Antibody variants against an acidic barstar-like surface

A glutamate sat between an isoleucine and a tryptophan along one face of a helix, at the heart of the antibody's site on a barstar (barnase inhibitor) domain-containing protein from Betaproteobacteria. Nothing here was measured: all structures and binding effects were computational predictions.

Target sequence: MRTESPMKNAIHSFKTESTLTLDLKGVRSKKALMEALGTSLKLPKHYGQNWDAFADCVMDADWAKAAGYTVLVLDSAAAQKRFGEDWDTLTDILEEACDWWGERDKAFHVVMA

Starting antibody Fv: VH: QVQLQESGPGLVKPSETLSLTCTVSGFSVRIGYWHWVRQAPGKGLEWLGVINVRRPTKYNTPFTSRLTISVDTSKNQFSLKLSSVTAADTAVYYCARFGRQNRTHWGQGTLVTVSS VL: EIVLTQSPDFQSVTPKEKVTITCRASQSVGSNLHWYQQKPDQSPKLLIKHASTLESGIPSRFSGSGSGTDFTLTINSLEAEDAATYYCQQYQSYPVTFGQGTKLEIK

The predicted pose of the binder on its target:
Amino acid sequence: MRTESPMKNAIHSFKTESTLTLDLKGVRSKKALMEALGTSLKLPKHYGQNWDAFADCVMDADWAKAAGYTVLVLDSAAAQKRFGEDWDTLTDILEEACDWWGERDKAFHVVMA
Amino acid sequence: QVQLQESGPGLVKPSETLSLTCTVSGFSVRIGYWHWVRQAPGKGLEWLGVINVRRPTKYNTPFTSRLTISVDTSKNQFSLKLSSVTAADTAVYYCARFGRQNRTHWGQGTLVTVSS
Amino acid sequence: EIVLTQSPDFQSVTPKEKVTITCRASQSVGSNLHWYQQKPDQSPKLLIKHASTLESGIPSRFSGSGSGTDFTLTINSLEAEDAATYYCQQYQSYPVTFGQGTKLEIK
Repeated sequence: MRTESPMKNAIHSFKTESTLTLDLKGVRSKKALMEALGTSLKLPKHYGQNWDAFADCVMDADWAKAAGYTVLVLDSAAAQKRFGEDWDTLTDILEEACDWWGERDKAFHVVMA
Repeated sequence: QVQLQESGPGLVKPSETLSLTCTVSGFSVRIGYWHWVRQAPGKGLEWLGVINVRRPTKYNTPFTSRLTISVDTSKNQFSLKLSSVTAADTAVYYCARFGRQNRTHWGQGTLVTVSS
Repeated sequence: EIVLTQSPDFQSVTPKEKVTITCRASQSVGSNLHWYQQKPDQSPKLLIKHASTLESGIPSRFSGSGSGTDFTLTINSLEAEDAATYYCQQYQSYPVTFGQGTKLEIK
């Protein structure tokens, strides 16, 4: 291929059994973000609503029962501006989860939209 | 604000161990990827390795036998030890936080001179 | 290991002119190529991430393009403060690697 442009107009298929949508439109505080993570990613009831707890949950085999995951993050450009360092933390953890599950032969894809 | 500050001796004798610590403030060292990068005088940037608390540490190939990177979560610090140093190890050493998707944060760098 | 080769190694440039710096990867890095500016006695500063995304706080005269193996950093209308060394960096795979650098000086 002579160039690598943005994803080509095509039908794309991921090897995943679960799609989770994190819609950040209207999510304007750290508290609301922590709640949205718990609800949208179906985190367990004991999720402590802090970054360490989030990281532990999304890298836990008891949470990751599906053969694979696609996490769709909506309103990502606006959320990046809105949350600053909290956005950096979220994306760090999601990147860690991608690496963590990849090493364990589980598909884990994050799509920013 | 995430801030990184390198500390350690500026002068190390040949054959001894270079030891540096990066103190992290404004963010937990338990999250993300923490790197050491160095730059010899007048030369380019050289990646040394990365630590994440949940994954095996990765080292650049030339350093696998001499380099140890470690993390102390109680002090929110990560550290570098480079053994058996020579004049070729004279460089500015940077600690840095960066992933594939995130903003980067770099320390100011600390010059370490290897000299008798 | 992915080797990044920058061109040119050095360029002396007149203010307000356009500057183009290239980075070629020895194998595909997708869009995981980033551009840094480094001034003397300072740490590297991120300019462009993911080949083309301008980092917050960076002047719009900086832009990046490319994907795969061929990448370009462009400075439209060079200013005096842009005298620096520029590095490309990939993080597609370990080890993380940097280009050898491109030094820009003002004529």

Binder residues carry H: (heavy chain) or L: (light chain), and target residues have no prefix. Numbering runs sequentially along each chain. The starting design served as the initial running best.

Trial 1 combined H:I31->T and H:N102->R. The CDR-H1 isoleucine had rested against W51, T89 and I93, while the CDR-H3 asparagine grazed D88. The pair scored below the running best. Neither new side chain could be placed reliably, though weaker hydrophobic packing was a plausible cause.

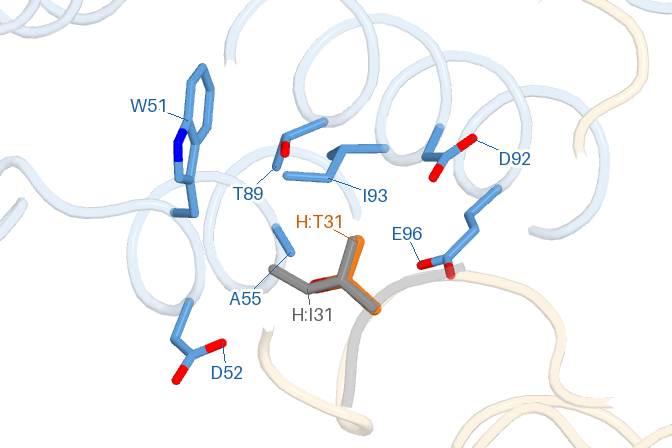
H:I31->T is shown near W51, T89 and I93, with the old side chain gray, the new one orange and target residues blue. Only one of the repeated predictions is pictured each time, with dashes for its possible hydrogen bonds; only those that persist from model to model count as bonds in the text.

Trial 2 made the CDR-H3 swap H:Q101->R, where glutamine had only brushed E95. It was predicted to be beneficial and was kept. Arginine also only brushed E95; elsewhere, H:R54 gained packing against A55 and H:R100 lost a backbone hydrogen bond to E95. These contacts explained little, but positive charge may have suited the acidic surroundings.

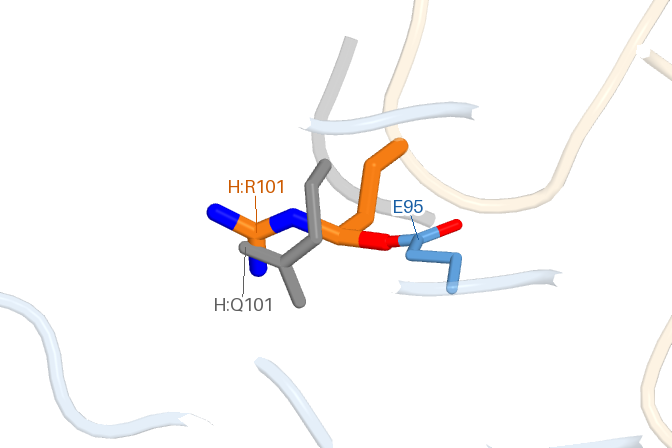
H:Q101->R is shown beside target E95.

Trial 3 paired H:I31->L, at the contact with W51, T89 and I93, with H:R101->N, near E95. The result was a predicted loss. Both new residues had uncertain placements, so altered shape and lost charge remained equally possible causes.

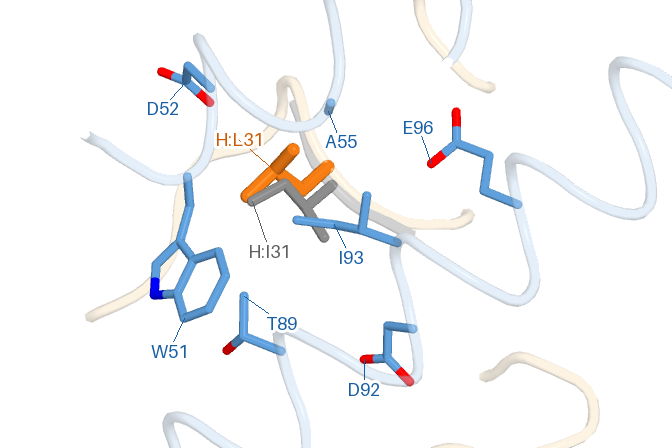
H:I31->L is shown with target W51, T89 and I93.

Trial 4 tested H:R30->N in CDR-H1, where arginine had formed salt bridges with D52 and D56. The swap was predicted to be neutral and was not kept. Asparagine scarcely reached D52, suggesting that those bridges added little net benefit.

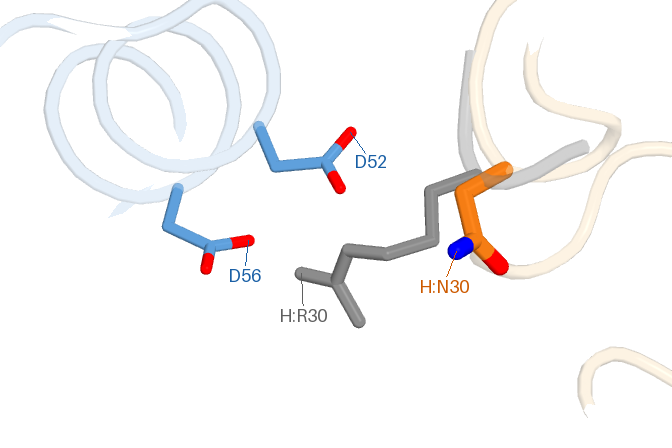
H:R30->N is shown with target D52 and D56.

Trial 5 introduced L:V29->H at a CDR-L1 position without lasting target contact. It scored about level with the running best, which stayed in place. Histidine made no stable contact either, probably explaining the indifference.

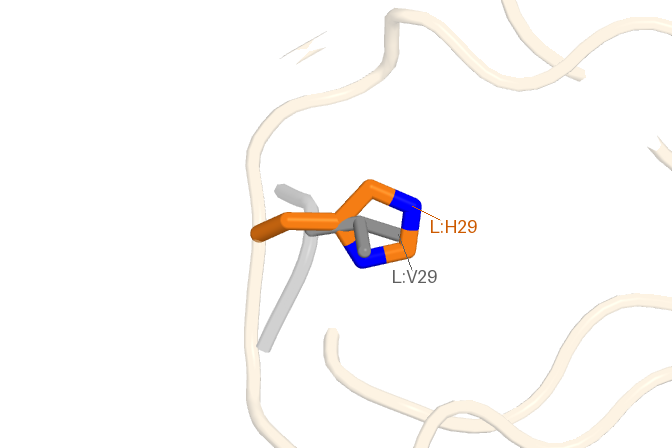
L:V29->H is shown with the old binder overlaid on the new pose and no target residue close enough to draw.

Trial 6 combined H:R55->M and L:N32->Y. The CDR-H2 arginine had lain against D99 and bridged to E103; the CDR-L1 asparagine had no steady partner. A large predicted gain made this the running best. Methionine lay across D99, W100 and E103, and tyrosine met R2, although H:I31 lost T89. Added packing probably helped, but neither swap was tested alone.

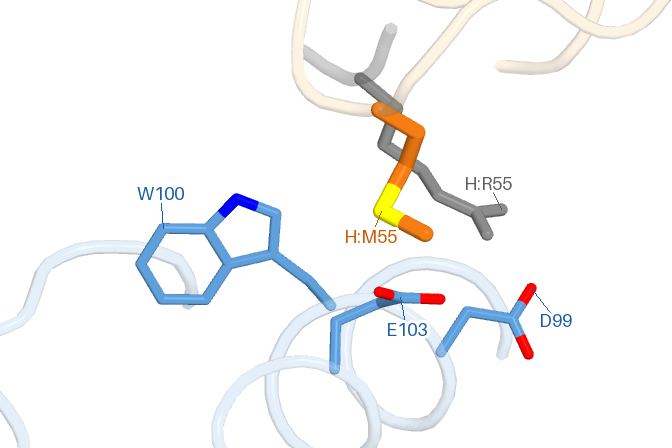
H:R55->M is shown with target D99, W100 and E103.

Trial 7 made H:F27->L, where the CDR-H1 ring had leaned on T89, and H:M55->K, at the contact with D99, W100 and E103. Together they were predicted to be deleterious. Leucine hardly reached T89, and lysine formed salt bridges with D99 and E103 but left W100. The new charge pairs apparently did not repay the lost packing.

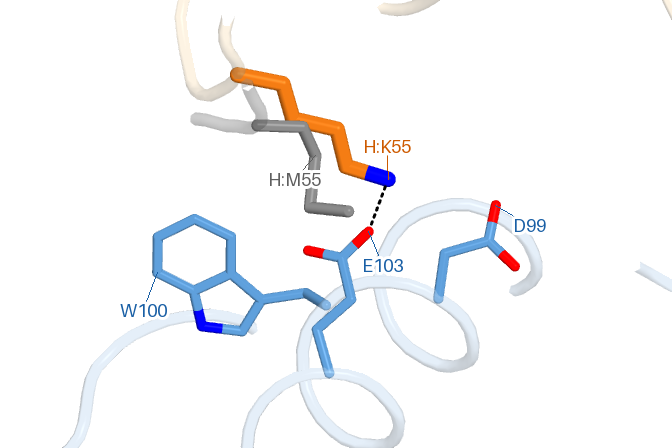
H:M55->K is shown with target D99, W100 and E103.

Trial 8 brought together H:N52->K, H:R101->Y and H:N102->R. In the running best, H:N52 of CDR-H2 hydrogen-bonded to E96, H:R101 now bridged to E4, and H:N102 hydrogen-bonded to T91, D92 and the D88 backbone. The variant scored far below it. None of the replacements was modelled with confidence; larger side chains may have disrupted closely fitted polar contacts.

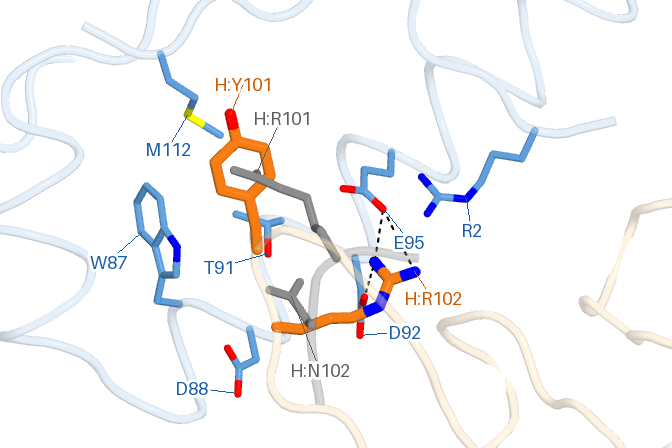
H:N102->R and H:R101->Y are shown near target D88, T91, D92 and E95.

Trial 9 applied H:R101->Q alone, returning the salt-bridge partner of E4 to its starting identity. The predicted loss was large. Glutamine only skimmed E95, and the pose shifted, breaking hydrogen bonds from H:S28 to D52 and from H:N102 to the D88 backbone. Arginine's charge seemingly helped position the wider interface.

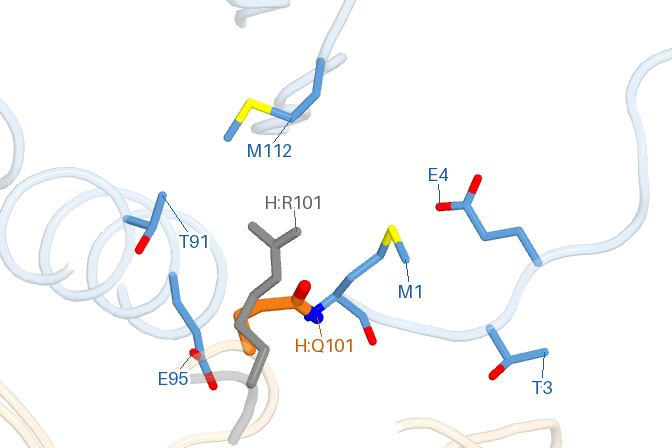
H:R101->Q is shown near target E4, T91 and E95.

Trial 10 combined H:F27->I, H:Y33->R and L:G30->D. Phenylalanine had contacted T89, the CDR-H1 tyrosine had covered E96 and hydrogen-bonded to D99, and the CDR-L1 glycine had grazed R2. This set scored below the running best. Isoleucine made marginal contact with T89, arginine bridged to D99, and aspartate pressed against E4. Losing aromatic packing or bringing two acids together could have been responsible.

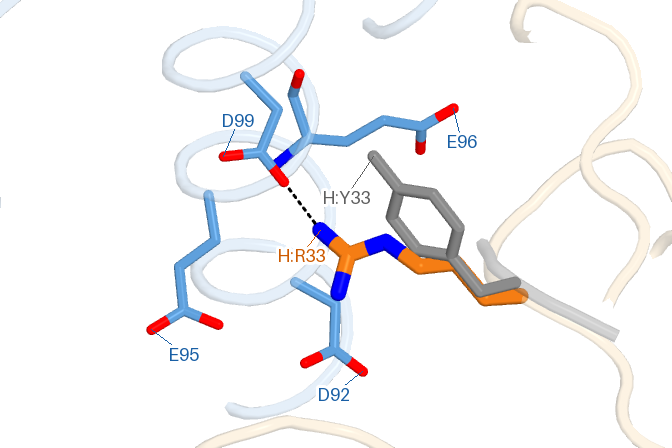
H:Y33->R is shown with target D92, E95, E96 and D99.

Trial 11 joined H:M55->R, at the patch around W100, with H:R103->S, whose CDR-H3 arginine had bridged to E85 and D88. A predicted loss followed. H:R55 paired with D99 and E103 without packing against W100, while serine barely reached D88. Either the missing nonpolar contact or the missing CDR-H3 bridges might have mattered.

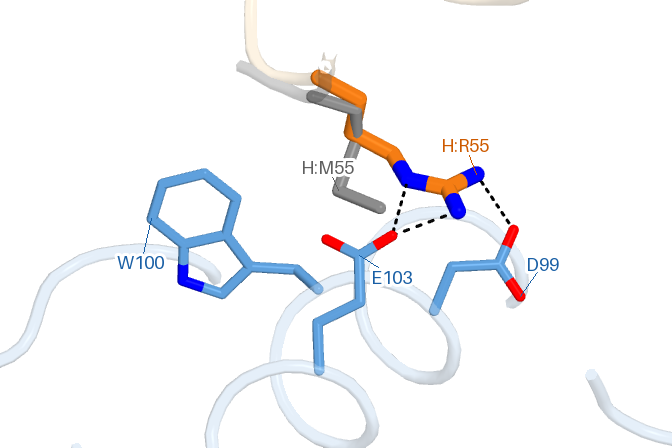
H:M55->R is shown with target D99, W100 and E103.

Trial 12 made H:R100->H in CDR-H3 and L:H50->R in CDR-L2, where the old residues had bridged to D99 and rested on E4, respectively. The combination was predicted to be deleterious. The new histidine hydrogen-bonded to E4 and lay against E95, while the new arginine only grazed E4. Despite added light-chain contacts elsewhere, losing the D99 bridge may have been costly.

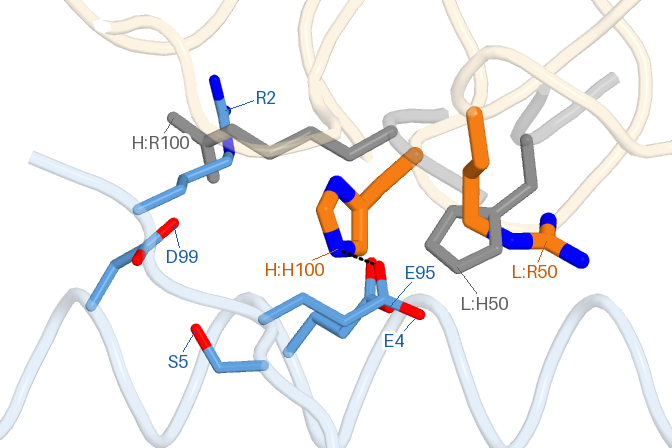
H:R100->H and L:H50->R are shown near target E4, E95 and D99.

Trial 13 paired H:N102->W, at the hydrogen-bond network with D88, T91 and D92, with L:H50->K, at the E4 contact. It scored far below the running best. Lysine gained a salt bridge to E4, but tryptophan made only glancing contacts. Its bulky ring probably could not replace the hydrogen bonds of a compact amide.

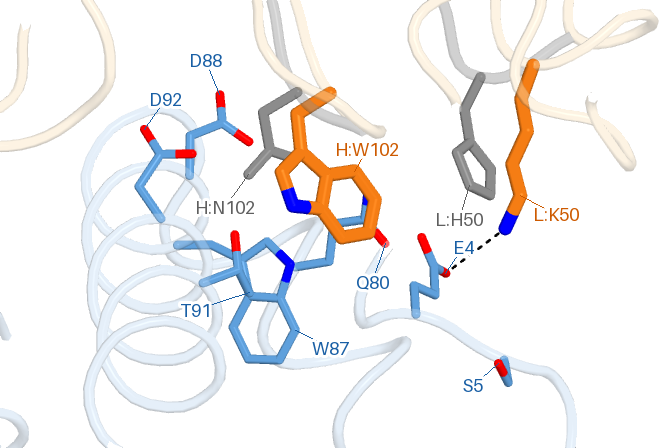
H:N102->W and L:H50->K are shown near target E4, D88, T91 and D92.

Trial 14 tested H:R30->Y and H:R101->N, replacing arginines then bridged to D56 and E4. The outcome was a predicted loss. Tyrosine packed against D52 and D56 and hydrogen-bonded to the latter; asparagine settled on E95, and H:N102 lost its hold on D88. Given trials 4 and 9, removing H:R101 was the likelier cause.

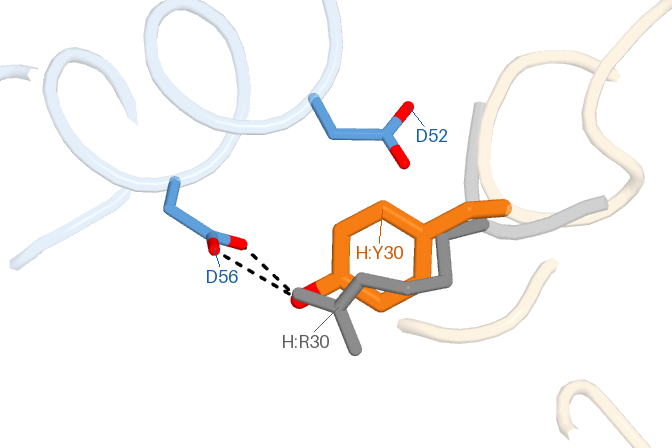
H:R30->Y is shown with target D52 and D56.

Trial 15 combined H:R30->K, H:G32->L and H:G99->S. Arginine had bridged to D56, the CDR-H1 glycine had hydrogen-bonded through its backbone to E96, and the CDR-H3 glycine had brushed D92. The set was predicted to be beneficial and became the running best. Lysine rested on D52, leucine kept the backbone bond while packing against D92 and I93, and serine hydrogen-bonded to D92. H:R101 gained a bridge to E95 as H:R97 lost its bridge to D92. Filling space beside the helix plausibly helped, though no swap was isolated.

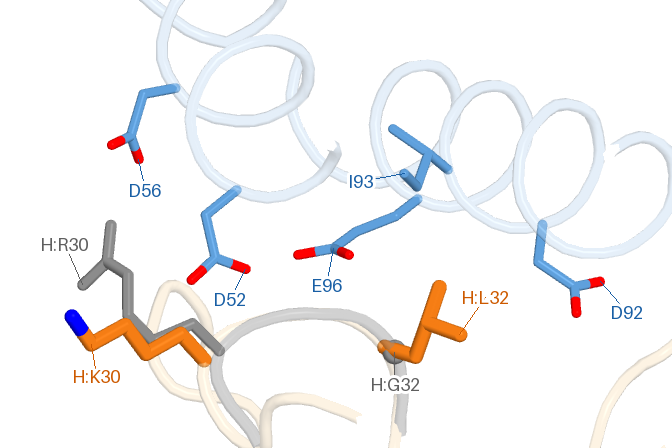
H:G32->L and H:R30->K are shown with target D52, D56, D92, I93 and E96.

Trial 16 made H:I31->G, H:L32->S and H:S99->R. Isoleucine had packed against W51 and I93, leucine against D92 and I93, and serine had hydrogen-bonded to D92. A large predicted loss resulted. Glycine merely grazed E96, the new serine kept only the backbone bond to E96, and arginine bridged to D92. H:F27, H:S28 and H:K30 also lost contacts, suggesting that CDR-H1 had relied on its hydrophobic side chains for seating.

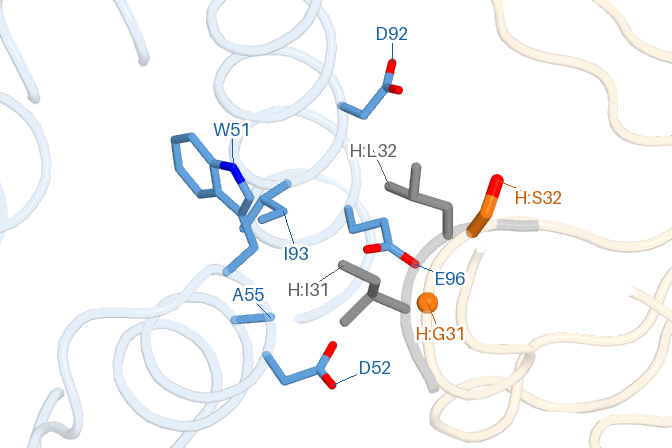
H:I31->G and H:L32->S are shown near target W51, D92, I93 and E96.

The overall best came from trial 15. It scored far above the start, had a confidently predicted interface, and carried H:R30->K, H:G32->L, H:R55->M, H:G99->S, H:Q101->R and L:N32->Y.

Final sequence: VH: QVQLQESGPGLVKPSETLSLTCTVSGFSVKILYWHWVRQAPGKGLEWLGVINVRMPTKYNTPFTSRLTISVDTSKNQFSLKLSSVTAADTAVYYCARFSRRNRTHWGQGTLVTVSS VL: EIVLTQSPDFQSVTPKEKVTITCRASQSVGSYLHWYQQKPDQSPKLLIKHASTLESGIPSRFSGSGSGTDFTLTINSLEAEDAATYYCQQYQSYPVTFGQGTKLEIK

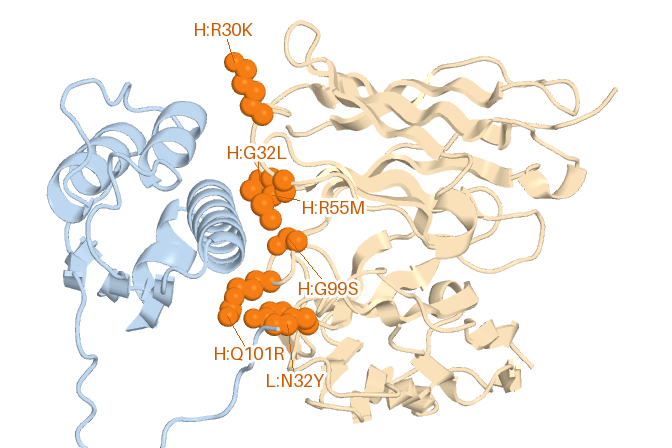
The final complex is shown with the target pale blue, the binder pale orange and side chains that differ from the start as orange spheres.

The predictions favored heavy-chain loops that combined nonpolar packing with well-placed positive charge. Packing came from H:F27 on T89, H:I31 and H:L32 around W51 and I93, H:Y33 on E96, and H:M55 on W100. The central glutamate, E96, also engaged H:N52, H:R54 and the H:L32 backbone. Arginines H:R100, H:R101 and H:R103 faced D99, E95 and E85, with H:R101 best supported by single swaps. Small polar side chains at H:S99 and H:N102 suited the surface around D92, while heavy position 30 and light position 29 tolerated change.

Although most evidence came from combined swaps, the predictions argued against trimming the CDR-H1 hydrophobic residues, removing CDR-H3 arginines, putting bulky residues in place of H:N102, or trading packing for extra salt bridges simply because the target was acidic.